Client: An exposed loop proline marks this site on a carboxypeptidase family protein from Kordia. The target sequence is: MNTSALYCSVTDTLGEPLPGVTLMLQNKSKSDSMPITHVTNAKGKSTFADLMPSEYEITVSMVGFQTIKRILTISVNRDLYESFVMQTAPVRE

My starting design, an 86-residue minibinder, is: DIILEMIKPYIDFLSSILKILKSSKKKKSKKEKRIINLLTAILIQLKRLYEDVKKFEGKDSSYAIQYYIALMNIRESIIELVKELQ

A model of the two together, with the target as the first chain:
């Protein structure tokens, strides 16, 4: 197996889980590929399974919070755990 | 589009629930205010998702499963947040 998993956890600045957060994962080595989009569950978590080794950019967004962008390197047979703490931003309608 | 038909009922449901919750004269706890704010953010996300699906309608069916999974996670989040208000 040459794939790995990325385990994501998202909270607010008080440590409370944030459900419904959009996680968009873009393979930087295959810019022509569509991004993989996940949404956090009720416990603020989501898992990207079967990721090929590569450099990825993850975009973490939710209305009312500042968007986070982070570069992640996925290696062969090495699961990655990432935690995101989201800071509030003005809500737009 | 099957995904569009799935999204719209959740938009309508959340709009109705939020209208009721925001019109209540009852003093809201800190937890209730947080849940209302999260449901409001989720409603806006659903409206954005609806528009995104419309833009990509018929262009790449391989991503339909991805949108369906995202919608199911949103559904679970709505259900659990509403339960916490009870």
């Amino acid at each position: 197996m040459n794939t790995s998993a990325l385990y994501c956890s998202v909270t607010d600045t008080l440590g409370e889980p944030l459900p419904g957060v959009t996680l968009m994962l873009q393979n930087k080595s295959k810019s022509d590929s569509m991004p993989i989009t996940h949404v956090t569950n009720a416990k603020g978590k989501s898992t990207f399974a079967d990721l090929m080794p590569s450099e990825y950019e993850i975009t973490v967004s939710m209305v009312g919070f500042q968007t986070i962008k982070r570069i992640l390197t996925i290696s062969v047979n090495r699961d990655l755990y990432e935690s995101f703490v989201m800071q509030t931003a003005p809500v737009r309608e | 589009d099957i995904i569009l038909e799935m999204i719209k009922p959740y938009i309508d449901f959340l709009s109705s629930i939020l209208k009721i919750l925001k019109s209540s004269k009852k003093k809201k706890s800190k937890k209730e205010k947080r849940i209302i704010n999260l449901l409001t953010a989720i409603l806006i996300q659903l409206k954005r998702l609806y528009e995104d699906v419309k833009k990509f309608e018929g262009k790449d069916s391989s991503y339909a499963i991805q949108y369906y999974i995202a919608l199911m996670n949103i559904r679970e989040s709505i259900i659990e947040l509403v339960k916490e208000l009870q």

How do they meet?

Consultant: Every structure and binding effect I describe is computed, not measured. That proline, Pro19, lies against Ser77 and Leu81 of the binder's helix 3. From helix 2, Leu38, Ala41 and Ile44 cover the target's Met62 and Val63.

Client: Evaluate R34G, D60L and Y67A together: better binder, worse or equivalent?

Consultant: Predicted worse, with no reliable placement on the target. Binder Arg34 forms a salt bridge with target Asp12, rests on Glu16 and hydrogen-bonds to the Pro17 backbone. Glycine has no side chain to do this and may loosen the helix, though the other changes could contribute.

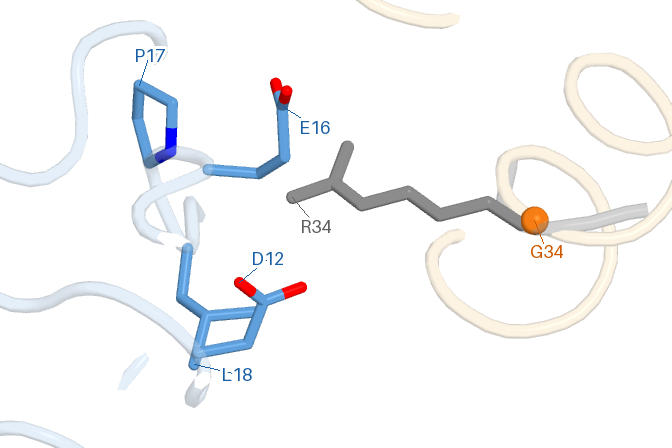
R34G is overlaid on the earlier pose, with the old side chain gray, the new residue orange and target Asp12, Glu16 and Pro17 blue. In every panel, a dashed line is a polar contact in that particular model; the text counts only contacts that most of the models share.

Client: Is the I42L, Q66S, S77L variant worth synthesizing for tighter binding?

Consultant: No, it is expected to bind worse, and its position is uncertain. In the baseline, binder Gln66 and Ser77 hydrogen-bond to the target backbone at Thr37 and Thr40. Serine may be too short at 66, or leucine too bulky at 77.

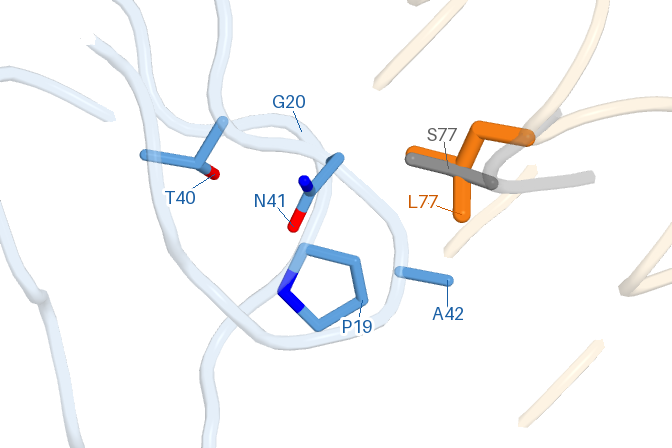
S77L is shown by target Pro19, Thr40 and Asn41.

Client: Where does Y67F, A70P, S77V stand relative to the baseline?

Consultant: Far ahead in predicted binding, so it becomes the baseline. Binder Phe67 and Pro70 both settle against target Thr37, where their predecessors only grazed the target. Val77 gives up serine's bond to target Thr40 but fits against Pro19 and Asn41. Binder Gln45 also shifts from target Thr22 to Met62 and Val63. Added nonpolar contact plausibly helps, but no single change can take the credit.

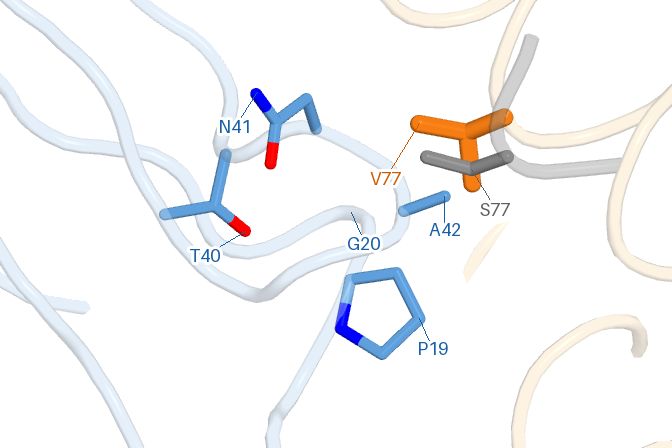
S77V is shown by target Pro19, Thr40 and Asn41.

Client: Are S62K and I65M together better, worse or equivalent?

Consultant: A better binder in the prediction, and both carry forward. Binder position 62 only brushes target Met34 before and after, and 65 makes no lasting contact. Binder Ile74 gains contact with target Gly20, but the contacts explain little.

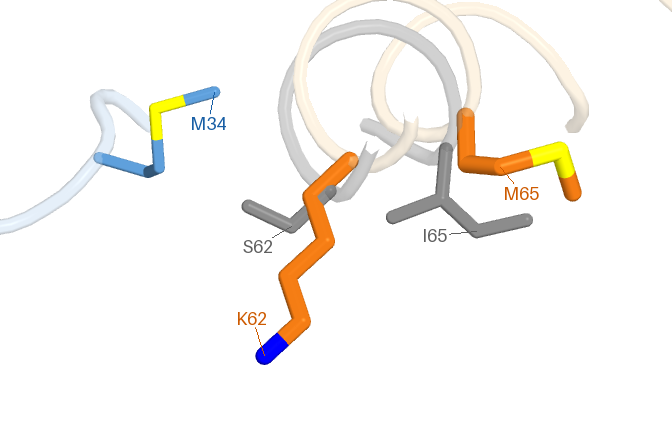
S62K and I65M are shown with target Met34.

Client: Is L38N with Q45H worth making?

Consultant: No, predicted binding is far worse, with no dependable docking. Baseline Leu38 lies against target Pro19 and Met62, while Gln45 contacts Met62 and bonds to the Val63 backbone. Polar asparagine may suit that greasy patch poorly, though the two effects cannot be separated.

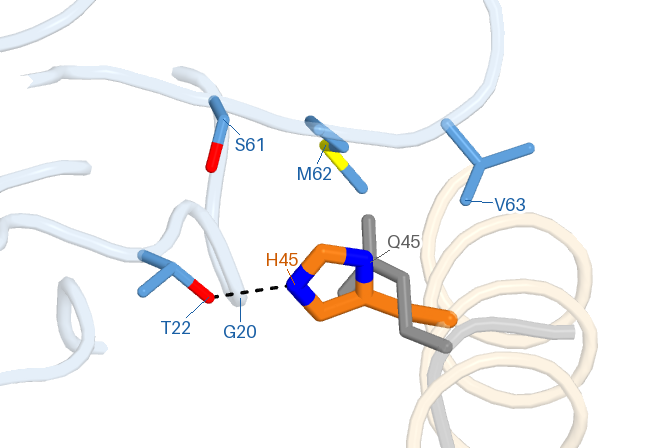
Q45H is shown near target Thr22, Met62 and Val63.

Client: Where does A41M, Q45H, Q66S stand?

Consultant: Far behind the baseline, as computed. It alters binder Ala41 and Gln45, both on target Met62 and Val63, along with Gln66, which hydrogen-bonds to target Thr37. Both contact helices change at once, and without a trustworthy complex I cannot assign blame.

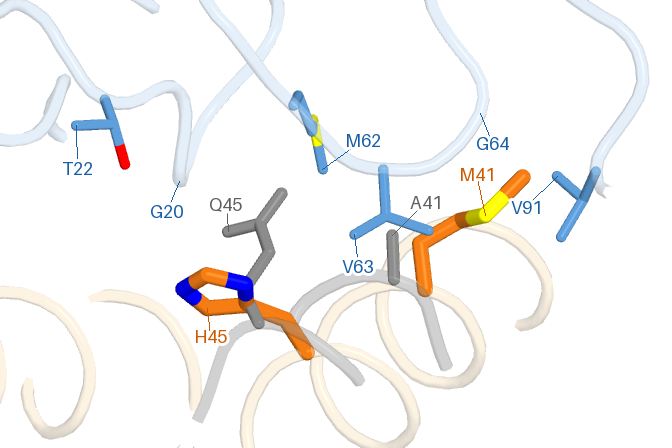
Q45H and A41M are shown near target Met62, Val63 and Val91.

Client: How would you evaluate R34S, Q45S and I74F?

Consultant: A far worse binder by prediction, with no settled placement. The serines probably cannot reach target Asp12 and Val63 as Arg34 and Gln45 do. Phenylalanine might also crowd target Gly20, where binder Ile74 sits.

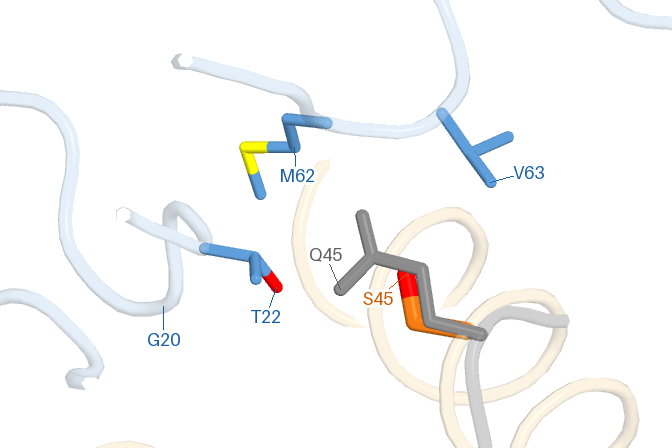
Q45S is overlaid on the earlier pose near target Thr22, Met62 and Val63.

Client: Would Q45S, R48E, F67D be worth synthesizing?

Consultant: No, it is expected to bind far worse, and no clear complex emerges. Aspartate puts a charge where binder Phe67 covers target Thr37, and Glu48 could be repelled by target Glu93. Shortening binder Gln45 may add to the cost.

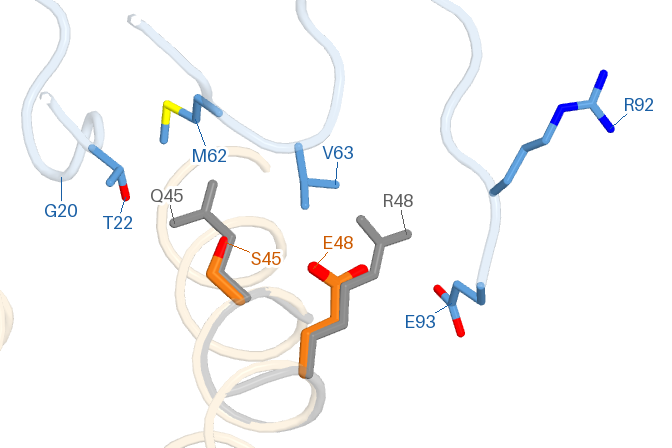
Q45S and R48E are overlaid on the earlier pose near target Val63, Arg92 and Glu93.

Client: Where does L49I alone stand?

Consultant: Far behind in the prediction. Neither side chain at binder position 49 holds a target contact, yet binder Gln45 loses its hold on target Met62 and Val63. Isoleucine branches nearer the backbone and may disturb the binder's own helix packing, but the contacts alone don't establish the cause.

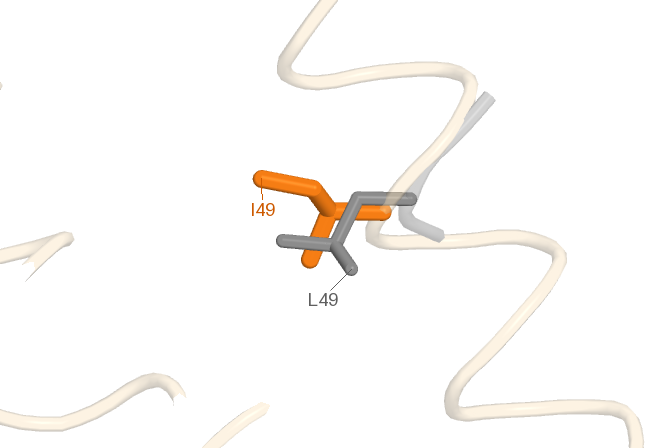
L49I is shown with no target residue close enough to draw.

Client: Evaluate Q45F, Q66N and F67Y: better, worse or equivalent?

Consultant: About equivalent in predicted binding, so the baseline stays. Binder Phe45 only skims target Thr22 and Val63, losing glutamine's backbone bond. Asn66 keeps a bond to target Thr37 and adds contact with Met34 and a bond to the Pro35 backbone, while Tyr67 still covers Thr37. Gains and losses may cancel.

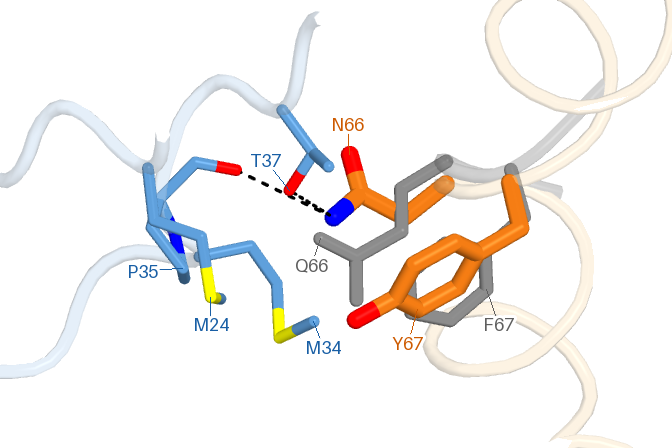
Q66N and F67Y are shown by target Met34, Pro35 and Thr37.

Client: Is I44H with V77N worth making for tighter binding?

Consultant: No, modelled binding is far worse, without a credible docked position. Binder Ile44 rests on target Val63, and Val77 on target Pro19 and Asn41. Both replacements are more polar, and burying polar groups against nonpolar surface is probably costly.

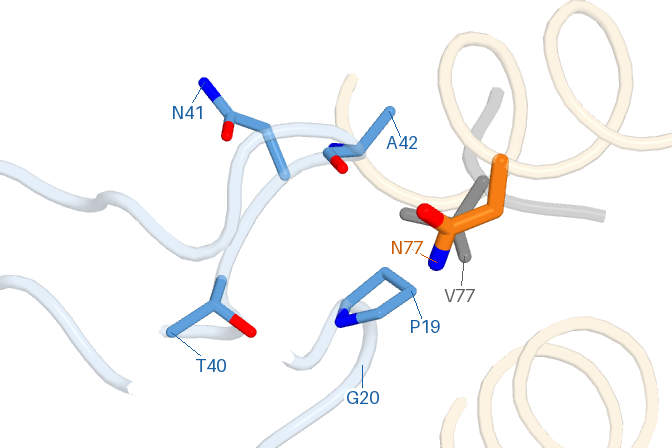
V77N is shown by target Pro19, Thr40 and Asn41.

Client: Where does Q45H, N73D, I74M stand against the baseline?

Consultant: Ahead, by prediction, and it becomes the new baseline. Binder Asn73 hardly reaches target Val39, whereas Asp73 lies against it and hydrogen-bonds to its backbone. Met74 also contacts Val39, where isoleucine met target Gly20. Binder His45 loses glutamine's bond to target Val63, so that bond appears dispensable here, perhaps offset by the closer fit around Val39.

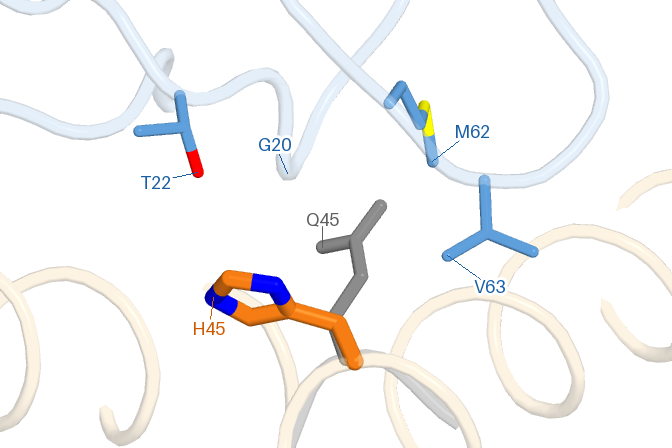
Q45H is shown near target Gly20, Thr22, Met62 and Val63.

Client: Better, worse or equivalent with D73A and E80Q?

Consultant: Far worse in the prediction, with the placement unresolved. Alanine cannot make binder Asp73's side-chain bond to the target's Val39 backbone, a plausible cause. However, binder Glu80, which touches target Ala42, loses its charge at the same time.

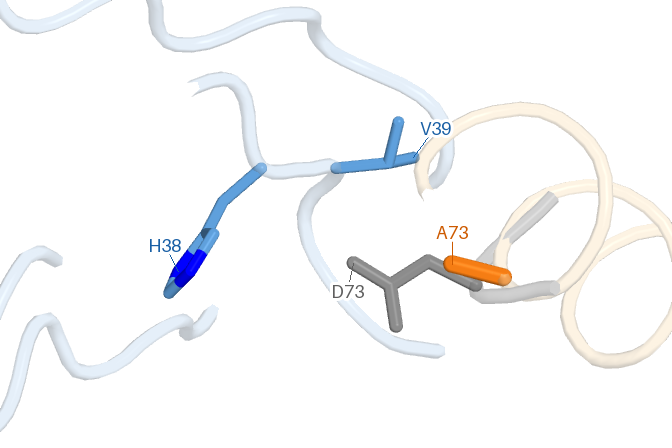
D73A is shown beside target His38 and Val39.

Client: Should I synthesize A41Q, I44L, H45V?

Consultant: No, expect far worse binding; the prediction finds no convincing arrangement. Binder Ala41 and Ile44 both press on target Val63, with His45 at its edge. A polar glutamine and two reshaped neighbors may spoil the fit around that valine.

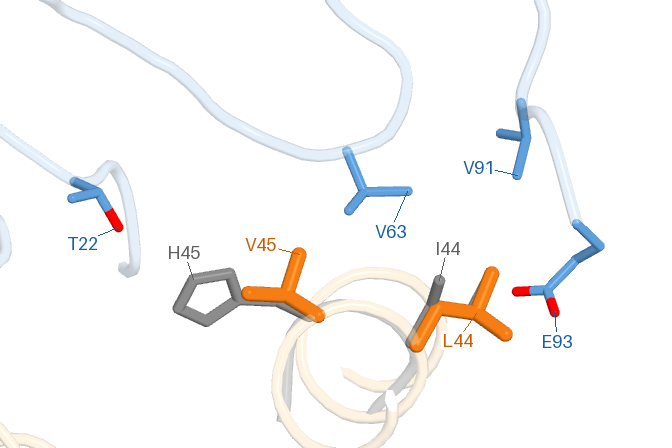
H45V and I44L are overlaid on the earlier pose near target Thr22, Val63 and Glu93.

Client: Where does A41M stand on its own?

Consultant: Ahead in predicted binding, and it joins the baseline. Binder Met41 keeps alanine's contact with target Val63 and extends to Val91, suggesting that a long, flexible nonpolar chain suits both valines. Binder Asp73 also gains a hydrogen bond to target His38. The earlier loss involving A41M therefore probably reflects its companions or that older baseline.

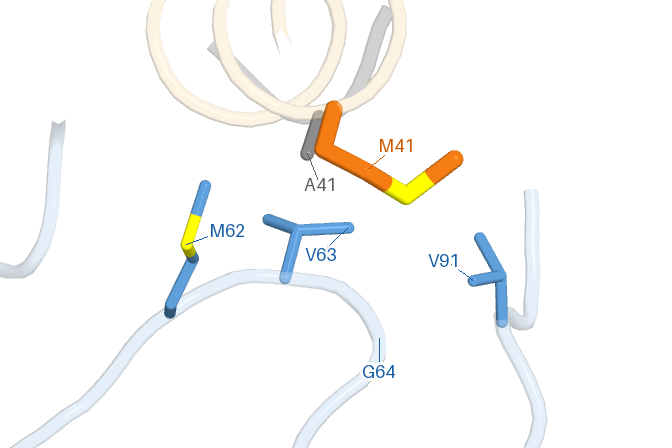
A41M is shown by target Met62, Val63 and Val91.

Client: What is your evaluation of K55E with Q66S?

Consultant: A far worse binder, as modelled. Binder Gln66 now leans on target Met34, which serine scarcely reaches. Binder Asp73 loses its bonds to target His38 and Val39, and Met41 loses target Val91. Binder position 55 has no stable contact either way, making Q66S the likelier cause, although the charge reversal could matter.

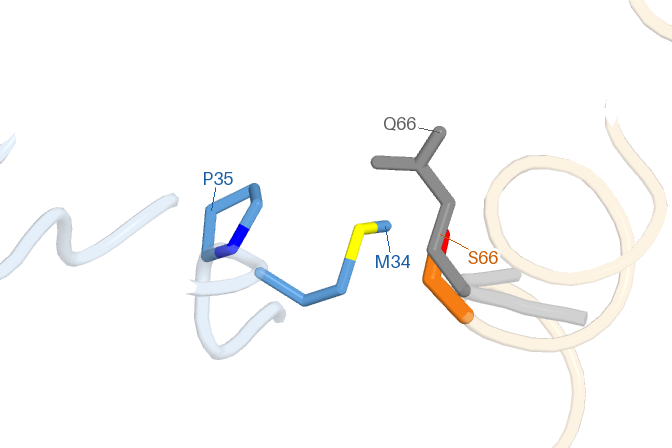
Q66S is shown beside target Met34 and Pro35.

Client: Is I42V, R48K, I69M worth synthesizing?

Consultant: No, it is predicted to bind far worse. Binder Arg48 hydrogen-bonds to the target's Arg92 backbone, while lysine holds no contact, nor does binder Met69. Val42 gains target Pro19 and His45 gains target Thr22 and Met62, but Met41 leaves both valines for target Phe65. The new contacts apparently fail to replace the old.

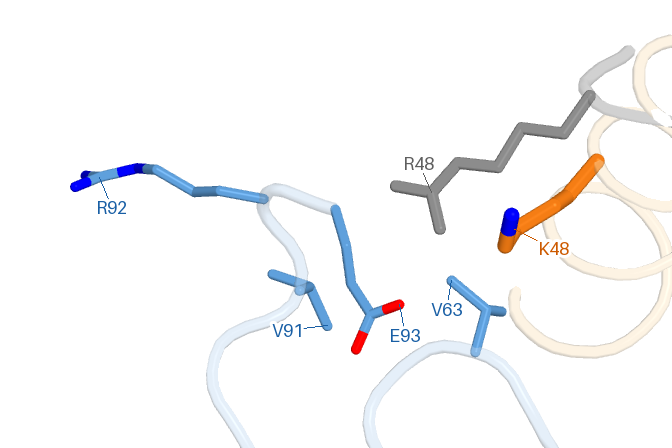
R48K is shown near target Val91, Arg92 and Glu93.

Client: Where does K31E with Q66S stand?

Consultant: Far behind the baseline in computed binding, with no reliable complex. Binder Lys31 has no steady partner on the target, so suspicion again falls on shortening Gln66 beside target Met34. Still, Q66S never appears alone, and here too a charge is reversed.

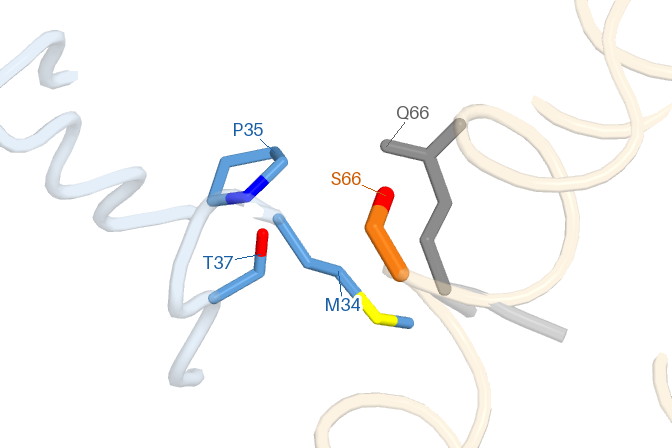
Q66S is shown beside target Met34, Pro35 and Thr37.

Client: Which design is best overall?

Consultant: The one carrying A41M, Q45H, S62K, I65M, Y67F, A70P, N73D, I74M and S77V. It is predicted to bind far better than the start, with a confidently modelled interface. Its sequence is: DIILEMIKPYIDFLSSILKILKSSKKKKSKKEKRIINLLTMILIHLKRLYEDVKKFEGKDSKYAMQFYIPLMDMREVIIELVKELQ

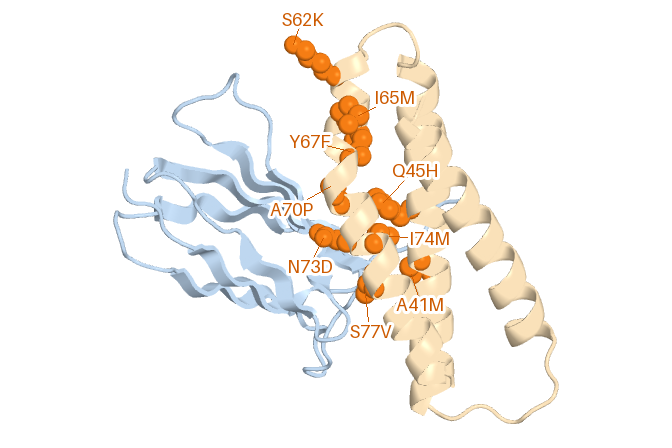
The final complex is shown with the target pale blue, the binder pale orange and side chains that differ from the start as orange spheres.

Client: What does this target want from a binder?

Consultant: The predictions favor nonpolar contact along two helices, supported by polar anchors. On binder helix 2, that means arginine at 34 for target Asp12, leucine at 38 for Pro19, methionine at 41 and isoleucine at 44 around Val63, and arginine at 48 for the Arg92 backbone.

On binder helix 3, they favor an amide side chain at 66 near target Met34, an aromatic at 67 and proline at 70 near Thr37, aspartate at 73 for His38 and the Val39 backbone, and methionine at 74 on Val39. Binder Val77 and Leu81 cover target Pro19, with Glu80 against target Ala42.

They disfavor variants with polar replacements at binder positions 38, 44 or 77, very short side chains at 34, 66 or 73, or isoleucine at 49. Only A41M and L49I appear as single changes, so the other preferences are inferred from combinations and modelled contacts.